User: Which surface of ribosomal RNA large subunit methyltransferase H, from Eubacteriales, does this minibinder cover?

Target: MKEKYWLAAQAEYQKRLGRYASLEIVELKDEPTPENPTPREREAVLKKEAGRVAKAMEGFDAAAVMAIEGREFTSEGFAQALKPYVDGGKSICFVIGGSLGLAQEIKERGELFSLSRMTFPHRLARVVLLEQIYRAFKILNNENYHK

Starting binder: RRRRRPTLLGISRYFFRNKKGHLFATTTTYYRYYDDDGDPYYVYKTPLARYDDNDDDDDLEAIARMPTIRIIVFYDDDDQ

Here is the predicted structure of the unmutated complex.
Amino acid sequence: MKEKYWLAAQAEYQKRLGRYASLEIVELKDEPTPENPTPREREAVLKKEAGRVAKAMEGFDAAAVMAIEGREFTSEGFAQALKPYVDGGKSICFVIGGSLGLAQEIKERGELFSLSRMTFPHRLARVVLLEQIYRAFKILNNENYHK
Amino acid sequence: RRRRRPTLLGISRYFFRNKKGHLFATTTTYYRYYDDDGDPYYVYKTPLARYDDNDDDDDLEAIARMPTIRIIVFYDDDDQ
């Protein structure tokens, strides 16, 4: 069946979030990278990936780019950061980087948010982000979940 | 023009009732698309759960307006 743990977790949050938001998860190709890329090879990969990301970001009212150096939140703080978009029925996209991270031009297209100063594999990071978004909705709707 | 023909790869449906007993359905679709360079990308879509359509829909939808959230991630060959 499935042997990929994050897909089972992702499915649970897709179910839970359906009453709060229209949710899309867009999986873009991680560009193949040489084992020891030169700075020029690294830049070329990041630029090609940035084109894919930029297209996927089009048409959103806001973008949050996930990066370790970004702004950190409590759960309540994250809920407050989302509140303008939730209250207004607006759109926000979140970007989680691939194997080489994200091009600087993508980081400049949104606000930098951090889930943790610790490093997570990107598949787990997607699940952590989904949980924090769900928790934010529970907080904003004054529902018992966050204690 | 209309070169984009996504391929449906999967569909999951489930039903739940709210506190008022209204039946809601939620569906996740999983599609494969191709970008301008011919590389595939994949999209899970879970639209907002369906409303009961017998009320004043314009006012109810405005009051219950929901945000749109997109999460952009990467896949590699090991994920496929």

Reply: It covers two target strands, around Ser22–Leu28 and Ile92–Ile96, and neighbouring helices. The binder's fourth strand lies between those strands, and its third runs alongside the first of them. All structures and binding changes here are computed, with none confirmed by measurement. Each step makes substitutions in the parent sequence, the best binder so far.

User: Binder Tyr44 touches target Gln14, Thr68 touches Ser91, Arg70 salt-bridges Glu24, and Val73 contacts Ile96. Does Y44Q/T68N/R70S/V73R impair binding?

Reply: Yes, predicted binding is severely impaired. Ser70 loses the salt bridge, and Arg73 sits near the target's like-charged Arg126. Either could contribute.

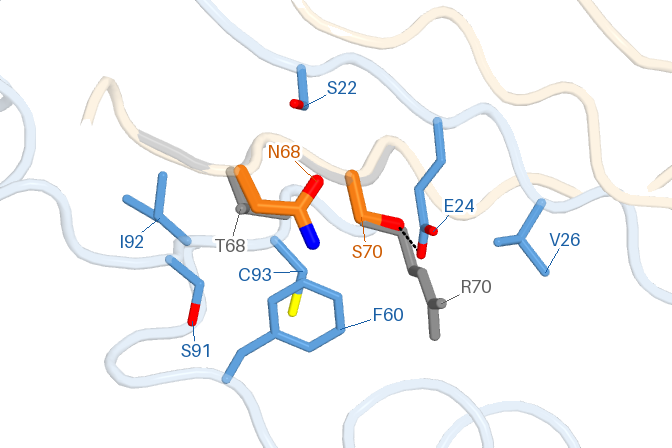
R70S and T68N near target Glu24 and Ser91, with old side chains gray, new ones orange and target residues blue. These views use one predicted model apiece and draw its polar contacts as dashes; some don't hold up in repeat predictions, and the text doesn't count them.

User: Binder Ala49 bonds to target Gly18, Pro67 touches Val86, and Tyr75 lies against Glu27–Lys29. Does A49R/P67Y/Y75H reduce affinity?

Reply: No, predicted affinity seems steady. Tyr67 reaches target Lys90, but His75 covers less and Arg49 approaches Arg19, so effects may cancel.

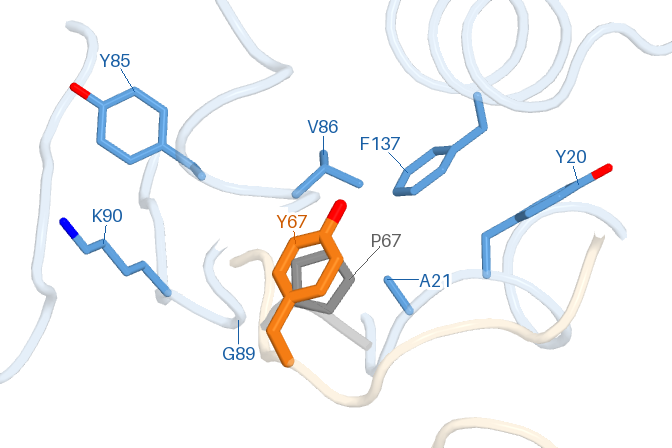
P67Y near target Val86, Lys90 and Phe137.

User: Binder Asp36 pairs with target Lys55, Lys45 grazes Glu24, and Arg70 salt-bridges it. Say we engineer in D36Y/K45R/R70K. Gain, loss, or no real change?

Reply: No real change is predicted. Tyr36 loses contact, while Arg45 and Lys70 both pair with target Glu24. Lysine's length and charge probably let it replace arginine.

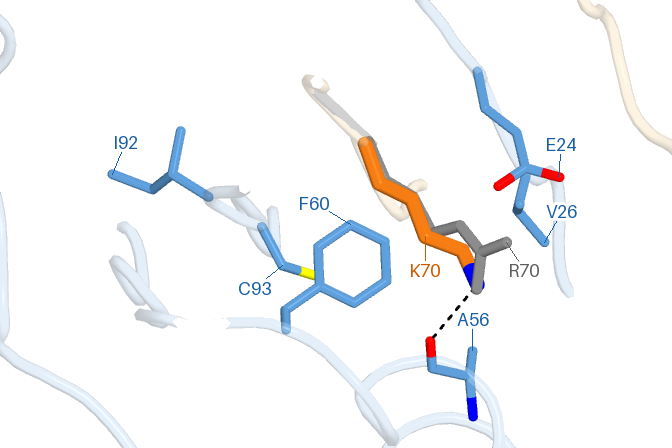
R70K near target Glu24, Val26 and Phe60.

User: Binder Thr26 and Thr28 skim target Gly18 and Gln14, and Asn54 has no steady partner. Does T26I/T28H/N54S improve recognition?

Reply: Yes, modelled recognition improves, and this becomes the parent sequence. Ile26 rests on target Gly18, and His28 on Gln14 and Lys15; Ser54 stays free. Closer packing on this helix may help, though no substitution is isolated.

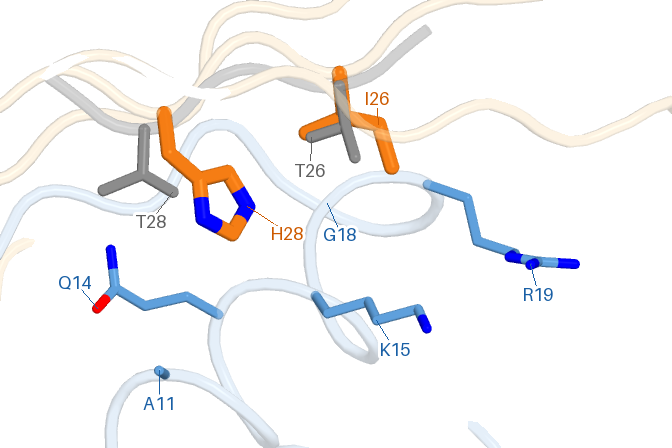
T28H and T26I near target Gln14, Lys15 and Gly18.

User: Binder Asp37 and Asp78 brush target Lys48 and Lys4, while Asp76 pairs with Arg123. Should I prioritize D37V/D76E/D78F?

Reply: There is no particular reason; predicted binding is unchanged. Glu76 keeps the pairing and adds a bond to target His122. The new hydrophobic loop residues find no steady partners.

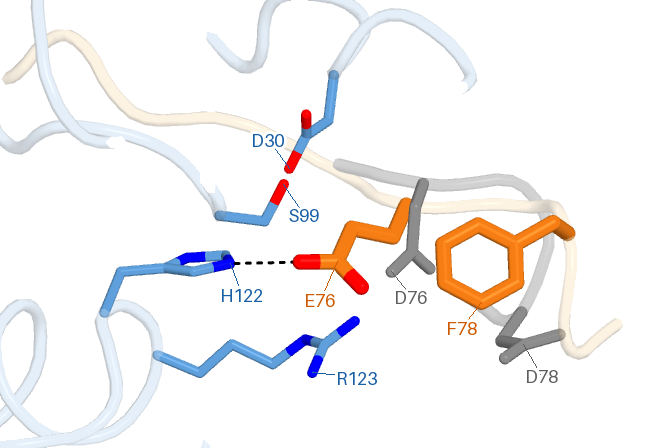
D76E and D78F near target His122 and Arg123.

User: Binder Ile26 contacts target Gly18, His28 contacts Gln14 and Lys15, and Met66 touches Ala21. How does I26V/H28T/M66I alter recognition?

Reply: Modelled recognition is unchanged. Val26 still covers target Gly18, while Thr28 and Ile66 make only glancing contact, suggesting that His28 is dispensable.

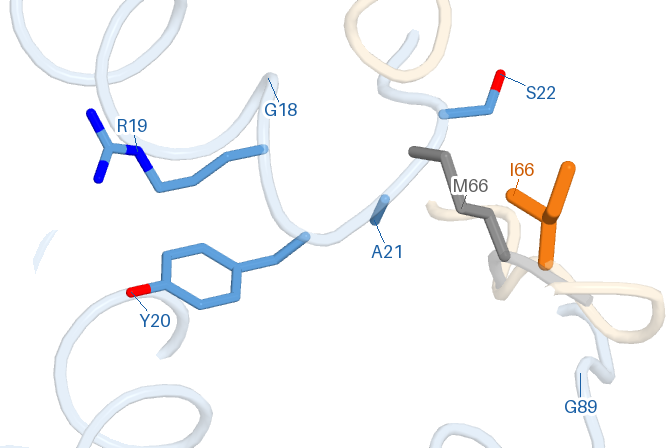
M66I near target Ala21 and Ser22.

User: Binder Phe16 lies on target Arg19, Leu48 grazes Gly18, and Ile72 nestles against Ala56, Met57 and Val95. Does F16L/L48A/I72L impair binding?

Reply: Yes, predicted binding is impaired. Leu16 moves to target Lys15, Ala48 makes little contact, and Leu72 trades Met57 for Val26 and Val53. Isoleucine's branching may suit this strand better, but the cause is unresolved.

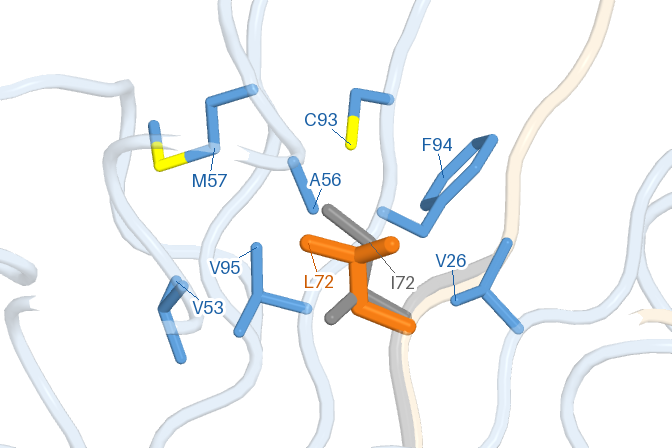
I72L near target Val26, Val53 and Met57.

User: Binder Tyr14 and His28 touch target Lys15, the latter also Gln14; Pro47 and Asp57 lack steady partners. Does Y14H/H28T/P47T/D57E reduce affinity?

Reply: No, predicted affinity seems to increase, making this the parent sequence. His14 keeps target Lys15, Thr28 and Thr47 scarcely touch, and Glu57 stays free. Elsewhere, binder Tyr30 bonds to target Glu27, and Ile71 regains Phe94. Threonine may suit the strand better than proline, but the contacts give no clear explanation.

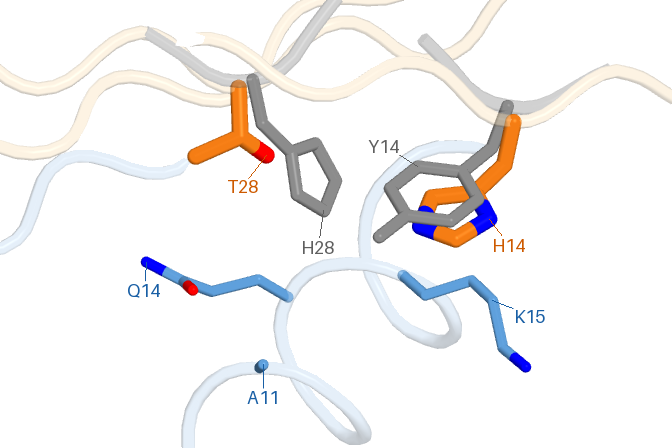
H28T and Y14H near target Gln14 and Lys15.

User: Binder Asp39 pairs with target Arg52, Asp78 bonds to Lys4, and Asp79 meets Trp6 and Arg123. With D39E/D78E/D79Y, is there gain, loss, or no real change?

Reply: No real change is expected. Glu39 touches target Arg52 without a salt bridge, and both tail residues let go, so these peripheral contacts probably matter little.

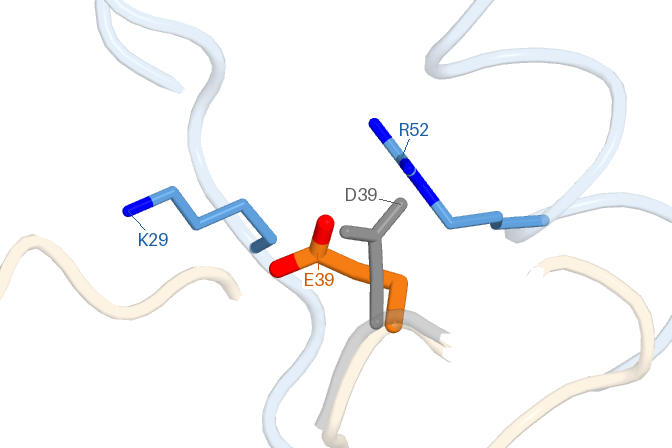
D39E near target Lys29 and Arg52.

User: Binder Arg70 pairs with target Glu24, Ile71 contacts Leu129 and Leu130, Phe74 covers Val53 and Gly97, and Tyr75 touches Lys29. Does R70L/I71Y/F74V/Y75E improve recognition?

Reply: No, modelled recognition worsens sharply. The binder shifts: Leu70 takes over target Leu129 and Leu130, Tyr71 faces Ala56, Val74 meets His122, and Glu75 bonds to Ser99. The strand apparently loses its register.

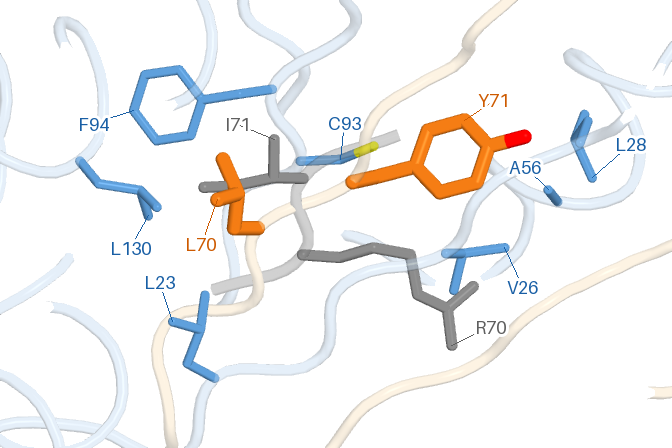
I71Y and R70L near target Val26, Ala56 and Leu130.

User: Binder Asp35 and Asp79 pair with target Arg52 and Arg123, and Phe74 spans Val53 and Gly97. Should I prioritize D35N/F74Y/D79M?

Reply: Not particularly; predicted binding holds level. Both salt bridges go, though binder Asp37 picks up target Arg52. Tyr74 loses Leu28 and Val53 but still covers Gly97 and Gly98, which may suffice.

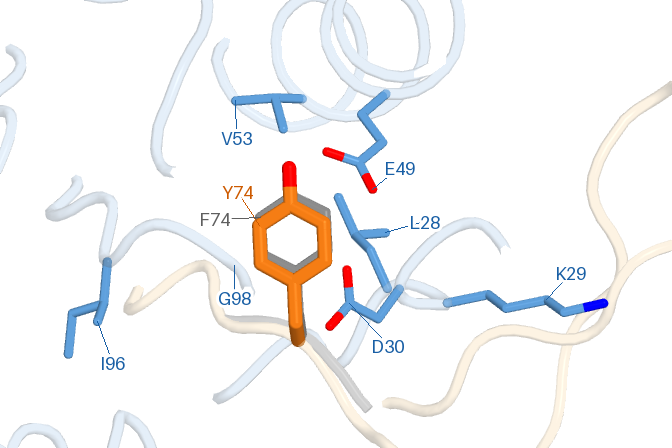
F74Y near target Glu49, Val53 and Gly98.

User: Binder Ile26 touches target Gly18, Tyr41 touches Leu28, Ile69 sits among Leu23, Phe94 and Phe137, and Val73 contacts Ile96. How does I26M/Y41F/I69K/V73I alter recognition?

Reply: Predicted recognition worsens greatly, and the pose changes. Met26 leaves target Gly18, Phe41 adds Arg52, Lys69 abandons the hydrophobic pocket, and Ile73 takes Ile71's former backbone partners. The cost of burying lysine's charge is a plausible cause.

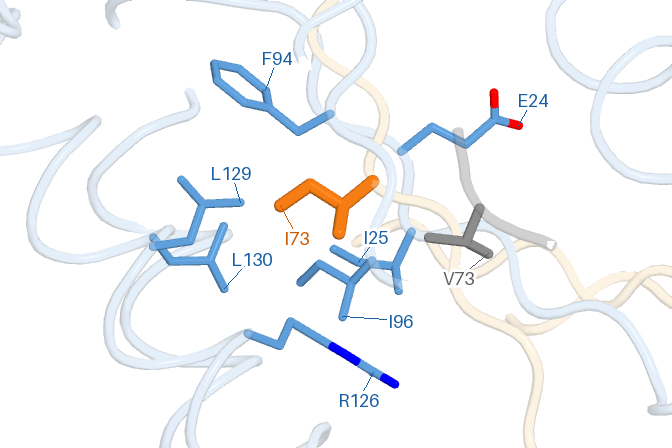
V73I near target Ile96, Leu129 and Leu130, with the old binder laid onto the new pose.

User: Binder Tyr42 bonds to target Glu27's backbone, Met66 touches Tyr20 and Ala21, and Phe74 covers Gly97. Does Y42W/M66L/F74Y impair binding?

Reply: No, binding is predicted to stay intact. Trp42 adds packing on target Glu27 and Lys29, Leu66 keeps both partners, and tyrosine again appears an adequate ring at 74.

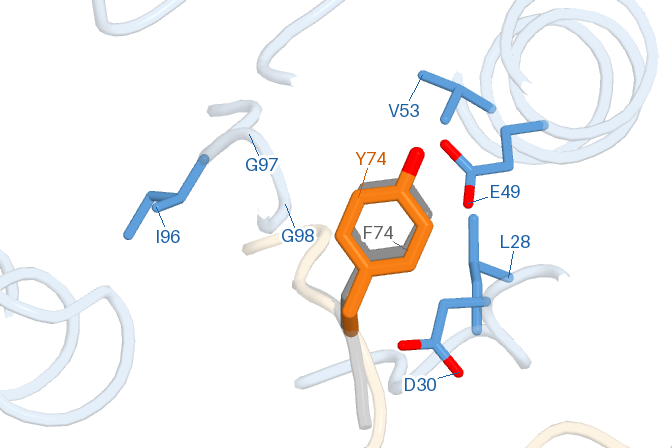
F74Y near target Leu28, Gly97 and Gly98.

User: Binder Asp36, Asp39 and Asp76 pair with target Lys55, Arg52 and Arg123. Does D36Y/D39S/D76N reduce affinity?

Reply: No, computed affinity seems steady. Those salt bridges vanish, but Ser39 hydrogen-bonds to target Arg52 and binder Asp37 pairs with it. Neighbouring acids may compensate for each other.

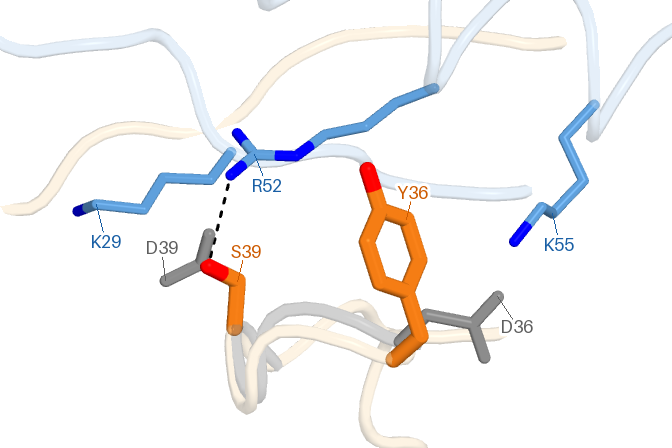
D39S and D36Y near target Arg52 and Lys55.

User: Binder Tyr30 bonds to target Glu27, Met66 touches Tyr20, Thr68 touches Ser91, and Phe74 reaches Lys29 and Asp30. Say we make Y30F/M66R/T68S/F74L. Gain, loss, or no real change?

Reply: A predicted loss. Phe30 lacks the bonding hydroxyl, and Leu74 misses target Lys29 and Asp30. Ser68 keeps its contacts, and Arg66 adds bonds to the target backbone. The missing hydroxyl or ring could be responsible.

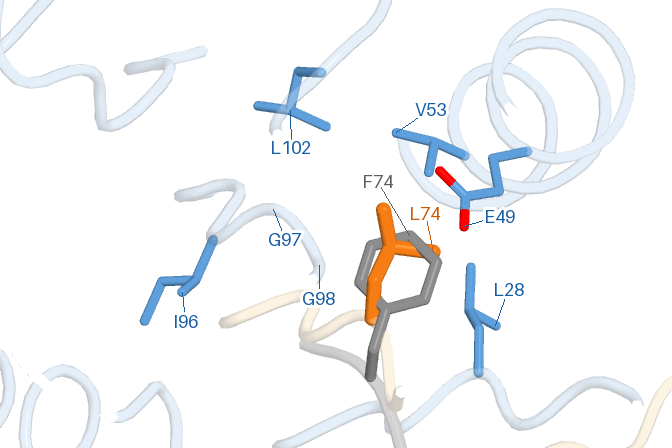
F74L near target Leu28, Val53 and Gly97.

User: Binder Ile26 rests on target Gly18, Tyr41 on Leu28, and Ile71 among Leu23, Phe94 and Leu130. Does I26Y/Y41Q/I71W improve recognition?

Reply: No, modelled recognition worsens. Tyr26 and Gln41 add bonds to the target backbone, while Trp71 loses Leu23 and spreads to Arg126 and Ile133. Despite its wider contact, tryptophan may crowd the pocket.

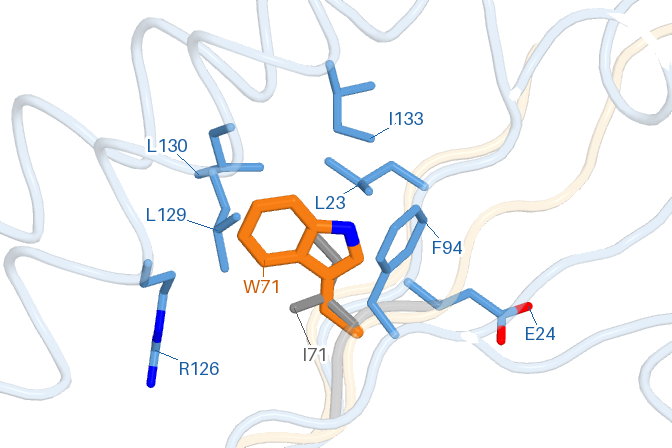
I71W near target Leu23, Phe94 and Arg126.

User: Which design comes out best, and what does this target want?

Reply: The best predicted binder carries Y14H/T26I/P47T/N54S/D57E relative to the start: RRRRRPTLLGISRHFFRNKKGHLFAITTTYYRYYDDDGDPYYVYKTTLARYDDSDDEDDLEAIARMPTIRIIVFYDDDDQ

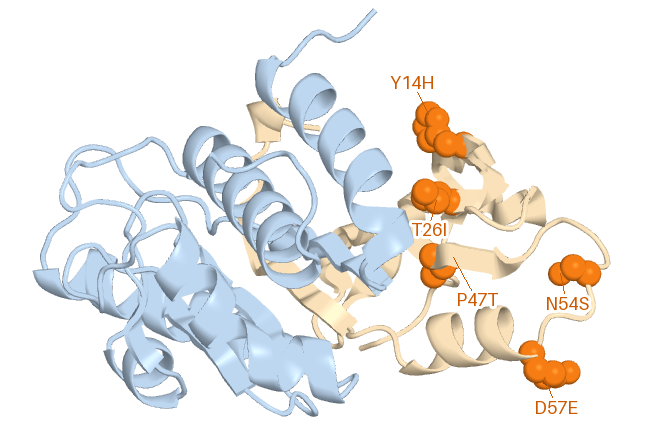
The final complex, with the target pale blue, the binder pale orange and changed side chains as orange spheres.

The predictions favor keeping the binder's fourth strand paired with both target strands. They favor compact, branched hydrophobic residues at binder positions 69, 71, 72 and 73, a long positive side chain at 70 for target Glu24, and phenylalanine or tyrosine at 74 over target Gly97 and Gly98. Isoleucine or valine at binder position 26 suits target Gly18, and Tyr30's hydroxyl may be worth keeping, while the peripheral acids appear replaceable.

Since substitutions come in groups, individual roles remain inferences. The predictions argue against charge at binder positions 69 or 73, bulky rings at 71, and removing the charge at 70 or the ring at 74.